Fitting a helical minibinder to a Vibrio transpeptidase-family protein

A surface that mixes oily side chains, charges and exposed backbone poses a chemical problem: a binder must cover the nonpolar parts without stranding the polar ones, which give up water and need new partners. Here that surface is a patch of loops and helix on a murein L,D-transpeptidase catalytic domain family protein from Vibrio, and the binder has 69 residues. Every structure and binding effect described here is predicted by computation rather than measured.

Target sequence: MEKGYKGKITIAIKALVFLLLVSSKSYAQQTSLPLSVVEGLKEHSKLKSDLKNDYIGVVDYSKLSTEPRFYLVDVANKTIQFQVLVSHAENTGYARATEFSNVINSKKSTYGRFRTGELYIGKNGLSLRIDGLDKGINDNVRRRLIVIHAAHYVSEDYVEANVILGRSEGCFAIPYSNHKTILEKLSDGRFFFVYVPQKFKLNK

Starting binder: SPDERRVAELFAAIRQVARDPRQRPSGQKARQELRGQVREAFRDPSKFPKVITALEQLLEVLRLREARA

Predicted starting complex, target first:
Amino acid sequence: MEKGYKGKITIAIKALVFLLLVSSKSYAQQTSLPLSVVEGLKEHSKLKSDLKNDYIGVVDYSKLSTEPRFYLVDVANKTIQFQVLVSHAENTGYARATEFSNVINSKKSTYGRFRTGELYIGKNGLSLRIDGLDKGINDNVRRRLIVIHAAHYVSEDYVEANVILGRSEGCFAIPYSNHKTILEKLSDGRFFFVYVPQKFKLNK
Amino acid sequence: SPDERRVAELFAAIRQVARDPRQRPSGQKARQELRGQVREAFRDPSKFPKVITALEQLLEVLRLREARA
């Protein structure tokens, strides 16, 4: 008698836990945000008082350079408005971004948290200045003249012809398609987040 | 040397994939660049790890293109 009653309760608890686990997986699938975007939104929320909160930019350097890995994110709706290609630097890797540096002239990308500044017209056309927020990791980007801009070597056509995406000397180059809209929405005190897997982070 | 054998193996695998008729004729520039880096590694063997990684990444992308074809 008592064994049968405890057995029914155990079965019911296991069934409830299974339903909760299944529901959690289904809910996560419905949100369908990449982990890099989730981390970017989380890091943005820690800094909101000093940043505009409508859009953020996210780069996902866990992905191949041949995959769209730059996201413009609508913060209020938690939706991706644009998902496009983005370069990494020559010395950061070939098809994968795996080696990073804050060192001037390293020709290596950097990562982490950034605040966007002003738009300007430079040698690469419309360009967006950024400042690094992670001391020792990315805080030389202004001195290094690392900006977000469009470039011809960042396109599906370039990948088709060259197998891998073009690489920069450190800048975050995106395609010309929609670049004005993307850069304007990210400009002037917004958050920009560059995700890398833990194994590639400096200061291991 | 192990590094020289690994480079030879990677180029053989890359040539195999590049001869596949389902592959597009692109990639000559990437292969030429990596040949230059291999020559530099023969002159300076400390460069072998980076060029081997680059060859492995090129092969990875070429195989993914083959899988999509």

The binder's second and third helices face the target's Leu64, Tyr94 to Glu99, and the region around Val163. Each round edits the current lead, initially the starting binder, and is compared with it.

Round 1 changes glutamine 57 to tyrosine, and predicted affinity falls sharply. Gln57, on the third helix, hydrogen-bonds to the target backbone at Tyr94, Ala95 and Arg96. With tyrosine, the model cannot place the binder reliably. A bulky ring probably cannot reproduce the amide's fit against this loop.

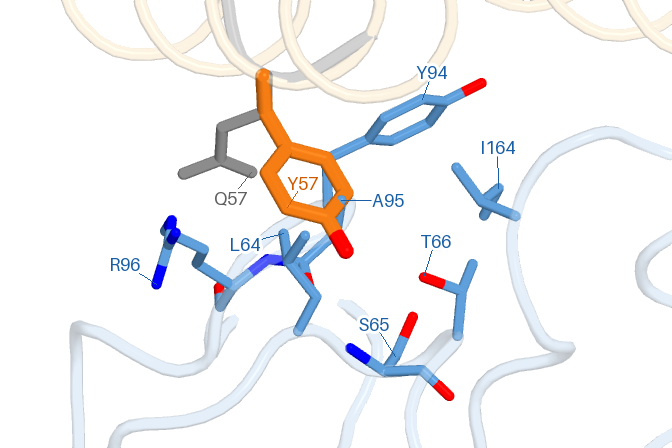
Glutamine 57 to tyrosine, overlaid on the lead's pose near target Tyr94, Ala95 and Arg96, with the old side chain gray, the new one orange and target residues blue. Only one of the repeated predictions is pictured each time, with dashes for its possible hydrogen bonds; some don't hold up in repeat predictions, and the text doesn't count them.

In round 2, leucine 58 to glutamate is expected to hurt. Leu58 only grazes the target's Val163, yet the variant has no dependable docked position. A charge beside that nonpolar side chain may be costly to strip of water.

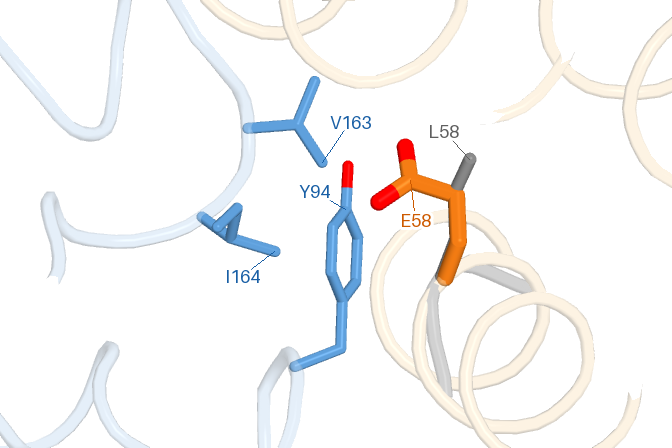
Leucine 58 to glutamate, overlaid on the lead's pose near target Tyr94, Val163 and Ile164.

Round 3 pairs alanine 54 to glutamate with valine 61 to phenylalanine, and the binder is far less likely to bind, by the model. Ala54 rests against the target's Tyr94, and Val61 against its Leu64 and Val163. The variant's placement is uncertain. Either larger side chain could crowd a close fit.

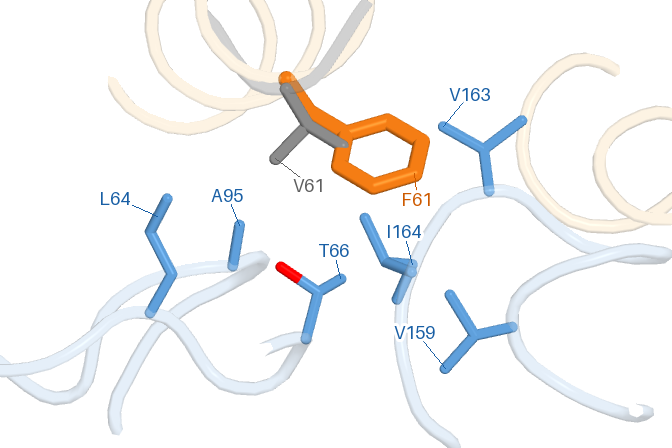
Valine 61 to phenylalanine, overlaid on the lead's pose near target Leu64, Val159 and Val163.

Round 4 combines lysine 50 to glutamate with glutamine 57 to arginine. Predicted affinity falls. Lys50 forms a salt bridge with the target's Glu99, so the edit sets like charges together, while Arg57 brings a positive charge toward the target's Arg96. Either repulsion might explain why no clear binding arrangement emerges.

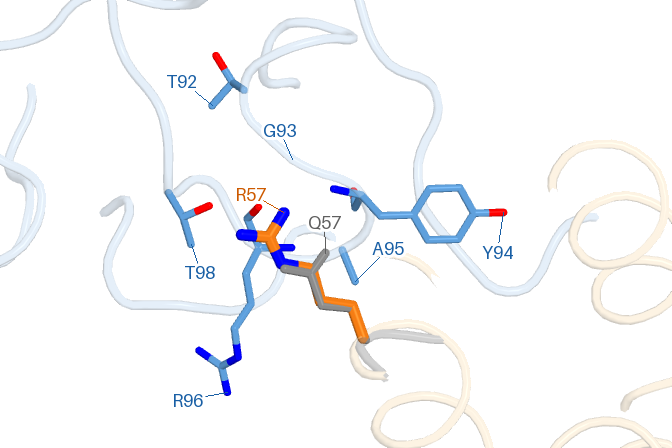
Glutamine 57 to arginine, overlaid on the lead's pose near target Tyr94, Ala95 and Arg96.

In round 5, proline 2 to glutamate is expected to help. Neither residue keeps contact with the target, so the interface offers no explanation, though glutamate can favor the start of a helix, where this one sits. The variant becomes the current lead.

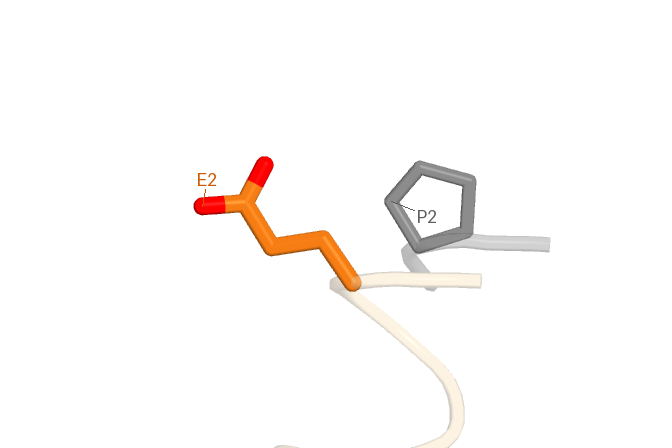
Proline 2 to glutamate, with no target residue near enough to draw.

Round 6 changes leucine 62 to valine, and the binder is less likely to bind, by the model. Leu62 lies against the target's Val163, which the shorter valine hardly reaches. Nonpolar character alone seems insufficient without the right reach and shape.

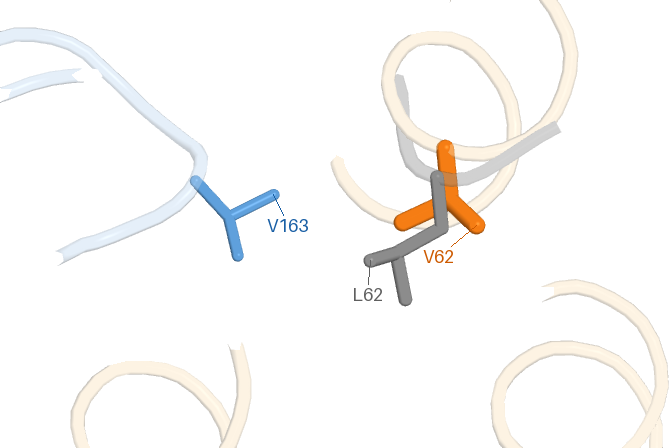
Leucine 62 to valine, beside target Val163.

Round 7 tries glutamine 57 to asparagine with leucine 62 to phenylalanine, and predicted affinity drops steeply. The model finds no trustworthy complex. Asparagine may be too short for the hydrogen bonds to the backbone of target Ala95 and Arg96, and phenylalanine may fit Val163 poorly, but the effects cannot be separated.

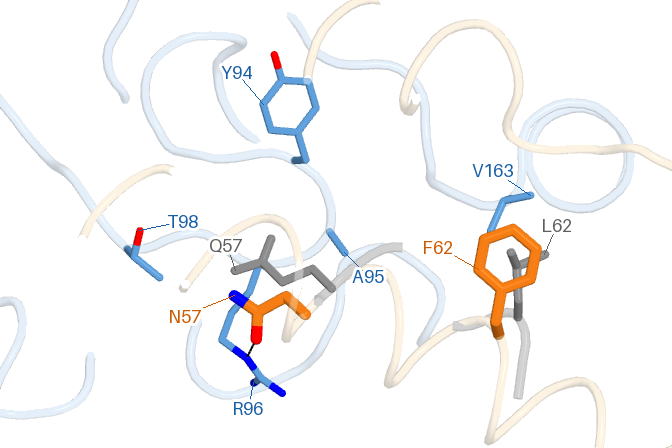
Glutamine 57 to asparagine and leucine 62 to phenylalanine, near target Tyr94, Ala95, Arg96 and Val163.

Together, glycine 27 to methionine and arginine 65 to histidine are expected to hurt badly in round 8. Arg65 lies along the target's Val163 and binds Glu160 through both a salt bridge and a backbone hydrogen bond. Histidine is shorter and mostly neutral, while methionine adds bulk where Gly27 just brushes Val163. Either could account for the uncertain docking.

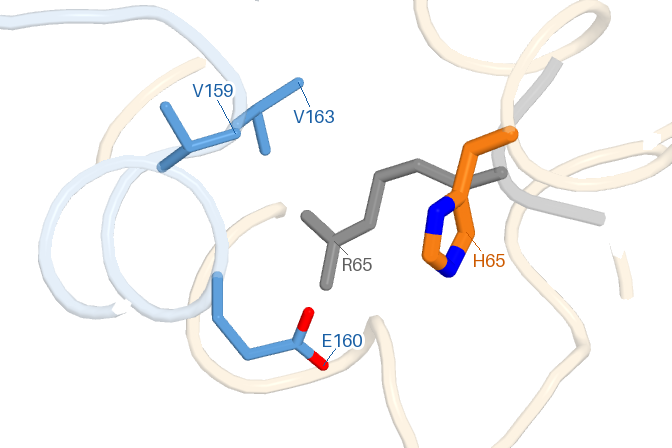
Arginine 65 to histidine, near target Val159, Glu160 and Val163.

Round 9 joins glutamine 57 to asparagine with arginine 65 to histidine, and predicted affinity again falls sharply, with no reliable placement. Both edits shorten side chains that reach the target backbone. Neither has been tried alone, so their shares of the loss remain unknown.

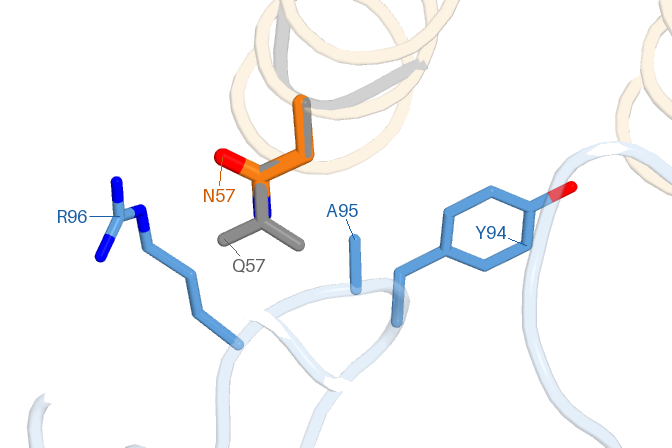
Glutamine 57 to asparagine, overlaid on the lead's pose near target Tyr94, Ala95 and Arg96.

In round 10, the binder's leucine 64 to lysine makes it much less likely to bind, by the model. This leucine only skims the target's own Leu64, yet the variant fails to dock convincingly. So faint a contact does not explain so large a loss.

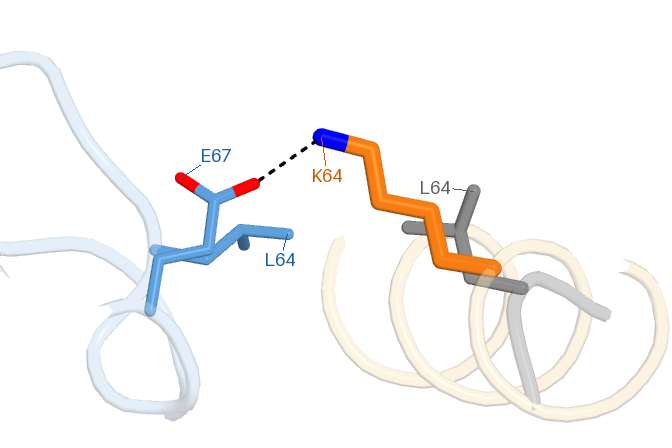
The binder's leucine 64 to lysine, near target Leu64 and Glu67.

Round 11 changes phenylalanine 42 to alanine, and predicted affinity rises. This position on the second helix has no lasting target contact before or after, so any benefit is presumably indirect. The edit joins Glu2 in the current lead.

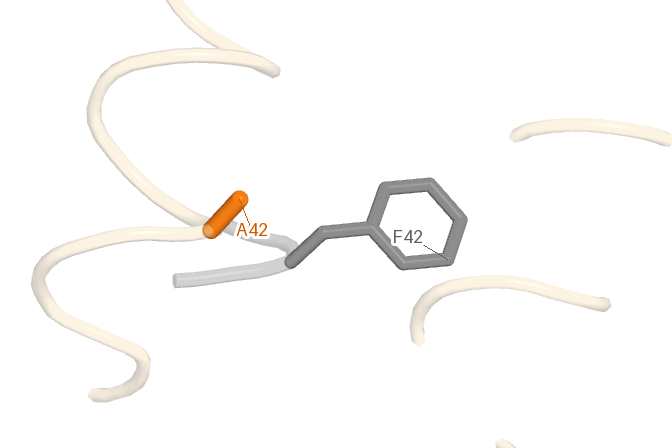
Phenylalanine 42 to alanine, with no target residue near enough to draw.

Round 12 makes two edits on the second helix, serine 26 to alanine and glutamate 33 to aspartate, and the pair is expected to help. In the current lead, Ser26 just brushes the target's Val163, whereas Ala26 settles against Ala161. Asp33 gives up Glu33's faint contacts with target Tyr94 and Arg167. The new nonpolar contact may contribute, though neither edit is isolated. Both are carried forward.

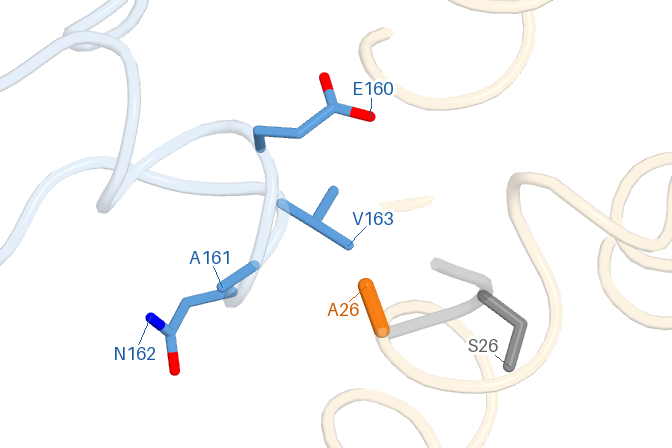
Serine 26 to alanine, near target Glu160, Ala161, Asn162 and Val163.

With proline 25 to arginine and glutamine 57 to glutamate, round 13 gives a binder more likely to bind, by the model. Position 25 makes no sustained target contact either way. Glu57 keeps the hydrogen bonds to the backbone of target Ala95 and Arg96 and still lies against Arg96, though no longer against Tyr94. Glutamate matches glutamine's length, and its charge plausibly suits the nearby arginine.

Elsewhere, the binder's Gln23 gains a hydrogen bond to target Glu160 and its Ala30 meets Val163, while its Ala26 eases away from Ala161. The credit belongs to the pair, and both edits enter the current lead.

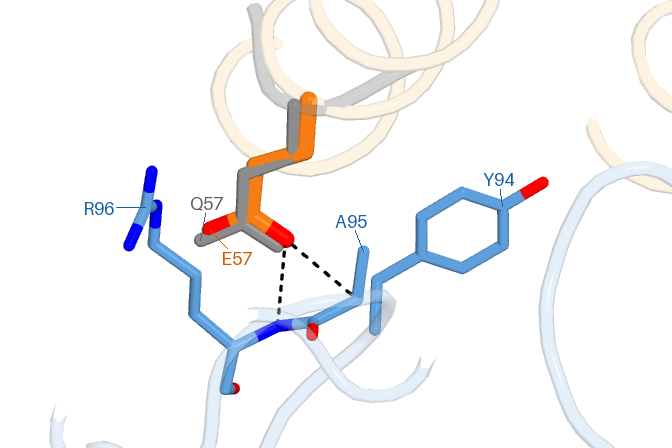
Glutamine 57 to glutamate, near target Tyr94, Ala95 and Arg96.

Round 14 tries glutamate 4 to alanine with aspartate 20 to histidine, and predicted affinity is essentially unchanged. These positions, in the first helix and a loop, hold no regular contact with the target in either form. The current lead stays.

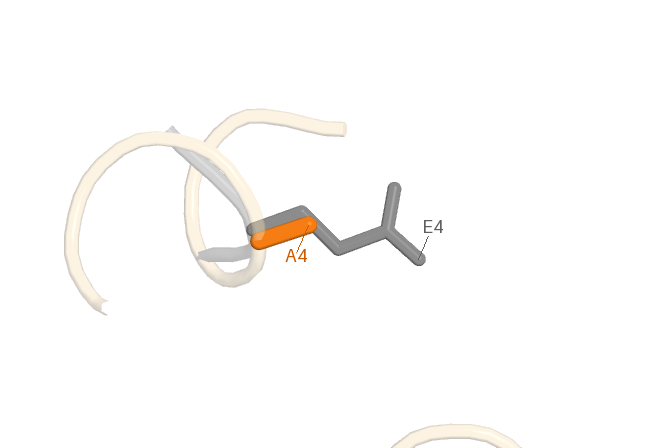
Glutamate 4 to alanine, with no target residue near enough to draw.

In round 15, alanine 54 to arginine and glutamate 57 to aspartate are expected to hurt severely. Arg54 stays against the target's Tyr94 and adds a salt bridge to Glu99. Asp57 forms one with Arg96 but loses the backbone hydrogen bonds. The binder's Asp33 gains a hydrogen bond to Tyr94 and its Lys50 presses against Glu99, yet its Gln23, Ala30 and Leu58 lose their contacts with Glu160, Val163 and Tyr94, respectively. New salt bridges apparently do not repay the lost fit.

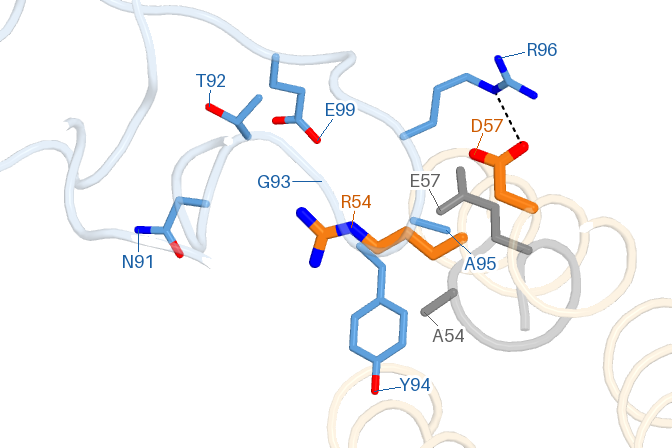
Glutamate 57 to aspartate and alanine 54 to arginine, near target Tyr94, Ala95, Arg96 and Glu99.

Round 16 pairs alanine 26 to leucine with glutamate 57 to lysine, and predicted affinity plunges. The model cannot settle on a complex. Lysine cannot accept backbone hydrogen bonds as glutamate can, and may be repelled by the target's Arg96. Leucine could also crowd target Glu160, Ala161 and Val163, which Ala26 only skirts.

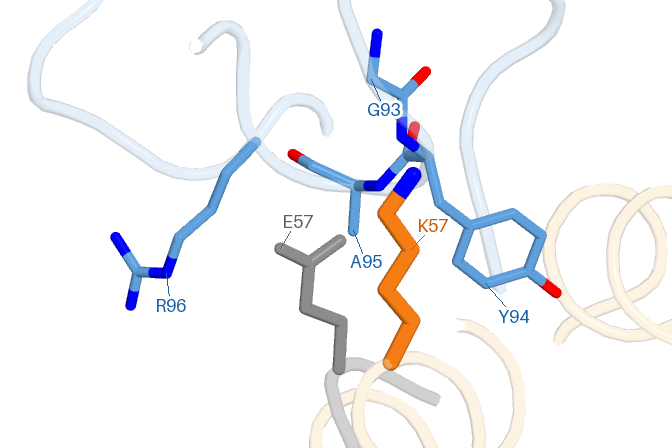
Glutamate 57 to lysine, overlaid on the lead's pose near target Tyr94, Ala95 and Arg96.

Round 17 changes valine 61 to tyrosine, leaving the binder far less likely to bind, by the model. Valine's fit against target Leu64 and Val163 gives way to an uncertain placement. This edit stands alone and, together with the phenylalanine of round 3, suggests that the space is too tight for a ring.

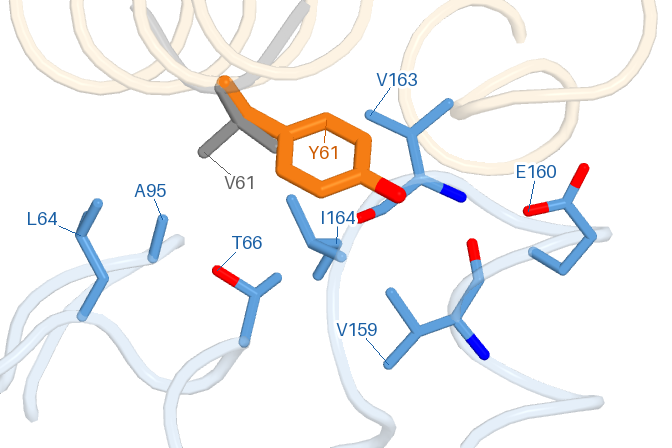
Valine 61 to tyrosine, overlaid on the lead's pose near target Leu64, Val159 and Val163.

In round 18, alanine 30 to leucine is expected to hurt. Ala30 sits against the target's Val163, whereas leucine meets Tyr94 and Ile164. The binder's Gly27 gains a backbone hydrogen bond with target Ala161, but its Leu58 loses Tyr94. The larger side chain seems to displace existing packing.

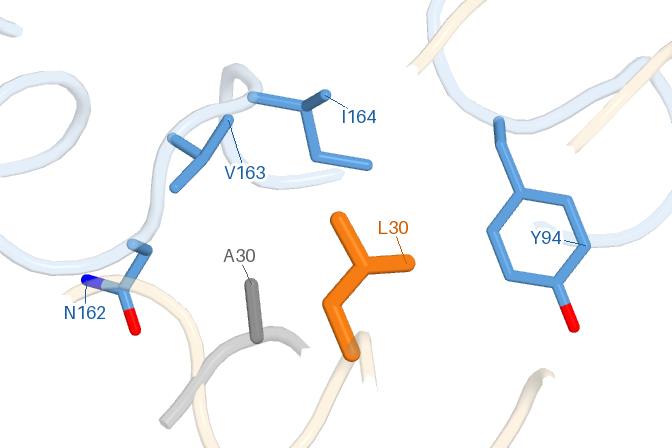
Alanine 30 to leucine, near target Tyr94, Val163 and Ile164.

The best design overall is the lead from round 13, carrying Glu2, Arg25, Ala26, Asp33, Ala42 and Glu57. Its interface is modelled with confidence, and it is predicted to bind far better than the starting binder.

Final binder: SEDERRVAELFAAIRQVARDPRQRRAGQKARQDLRGQVREAARDPSKFPKVITALEELLEVLRLREARA

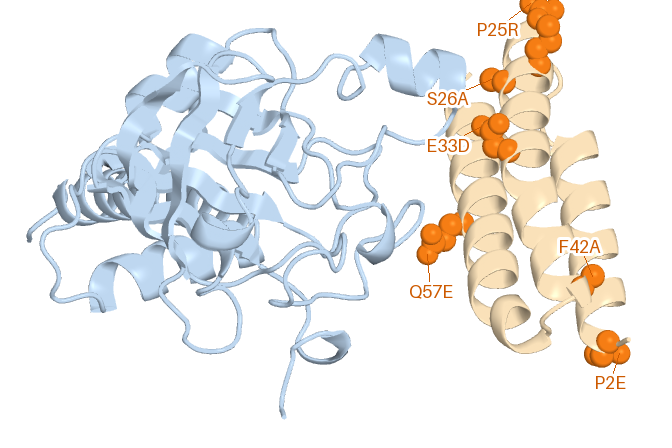
The whole final complex, with the target pale blue, the binder pale orange and the side chains that differ from the start as orange spheres.

The predictions favor a closely fitted nonpolar core around the target's Tyr94, Val163 and Leu64. The binder supplies it with small Ala30 and Ala54, compact Val61, and leucines at 34, 58 and 62. At binder position 57, they favor a hydrogen-bond acceptor of glutamine or glutamate length that reaches the backbone of target Ala95 and Arg96.

Around this core, the modelled salt bridges join the binder's Lys50 to target Glu99, its Glu60 to Arg96, and its Arg65 to Glu160. Arg65 also hydrogen-bonds to the backbone of target Val159 and Glu160, while the binder's Gln23 and Lys29 hydrogen-bond to Glu160 and Asn162.

The predictions argue against rings at binder positions 57 and 61, extra bulk at 30, a shorter side chain at 62, glutamate at 58 and lysine at 64. On the weaker evidence of paired edits, they also disfavor shorter or positive residues at 57, glutamate at 50, long charged residues at 54 and histidine at 65. Above all, they favor side chains of the right length and shape over added bulk or extra salt bridges.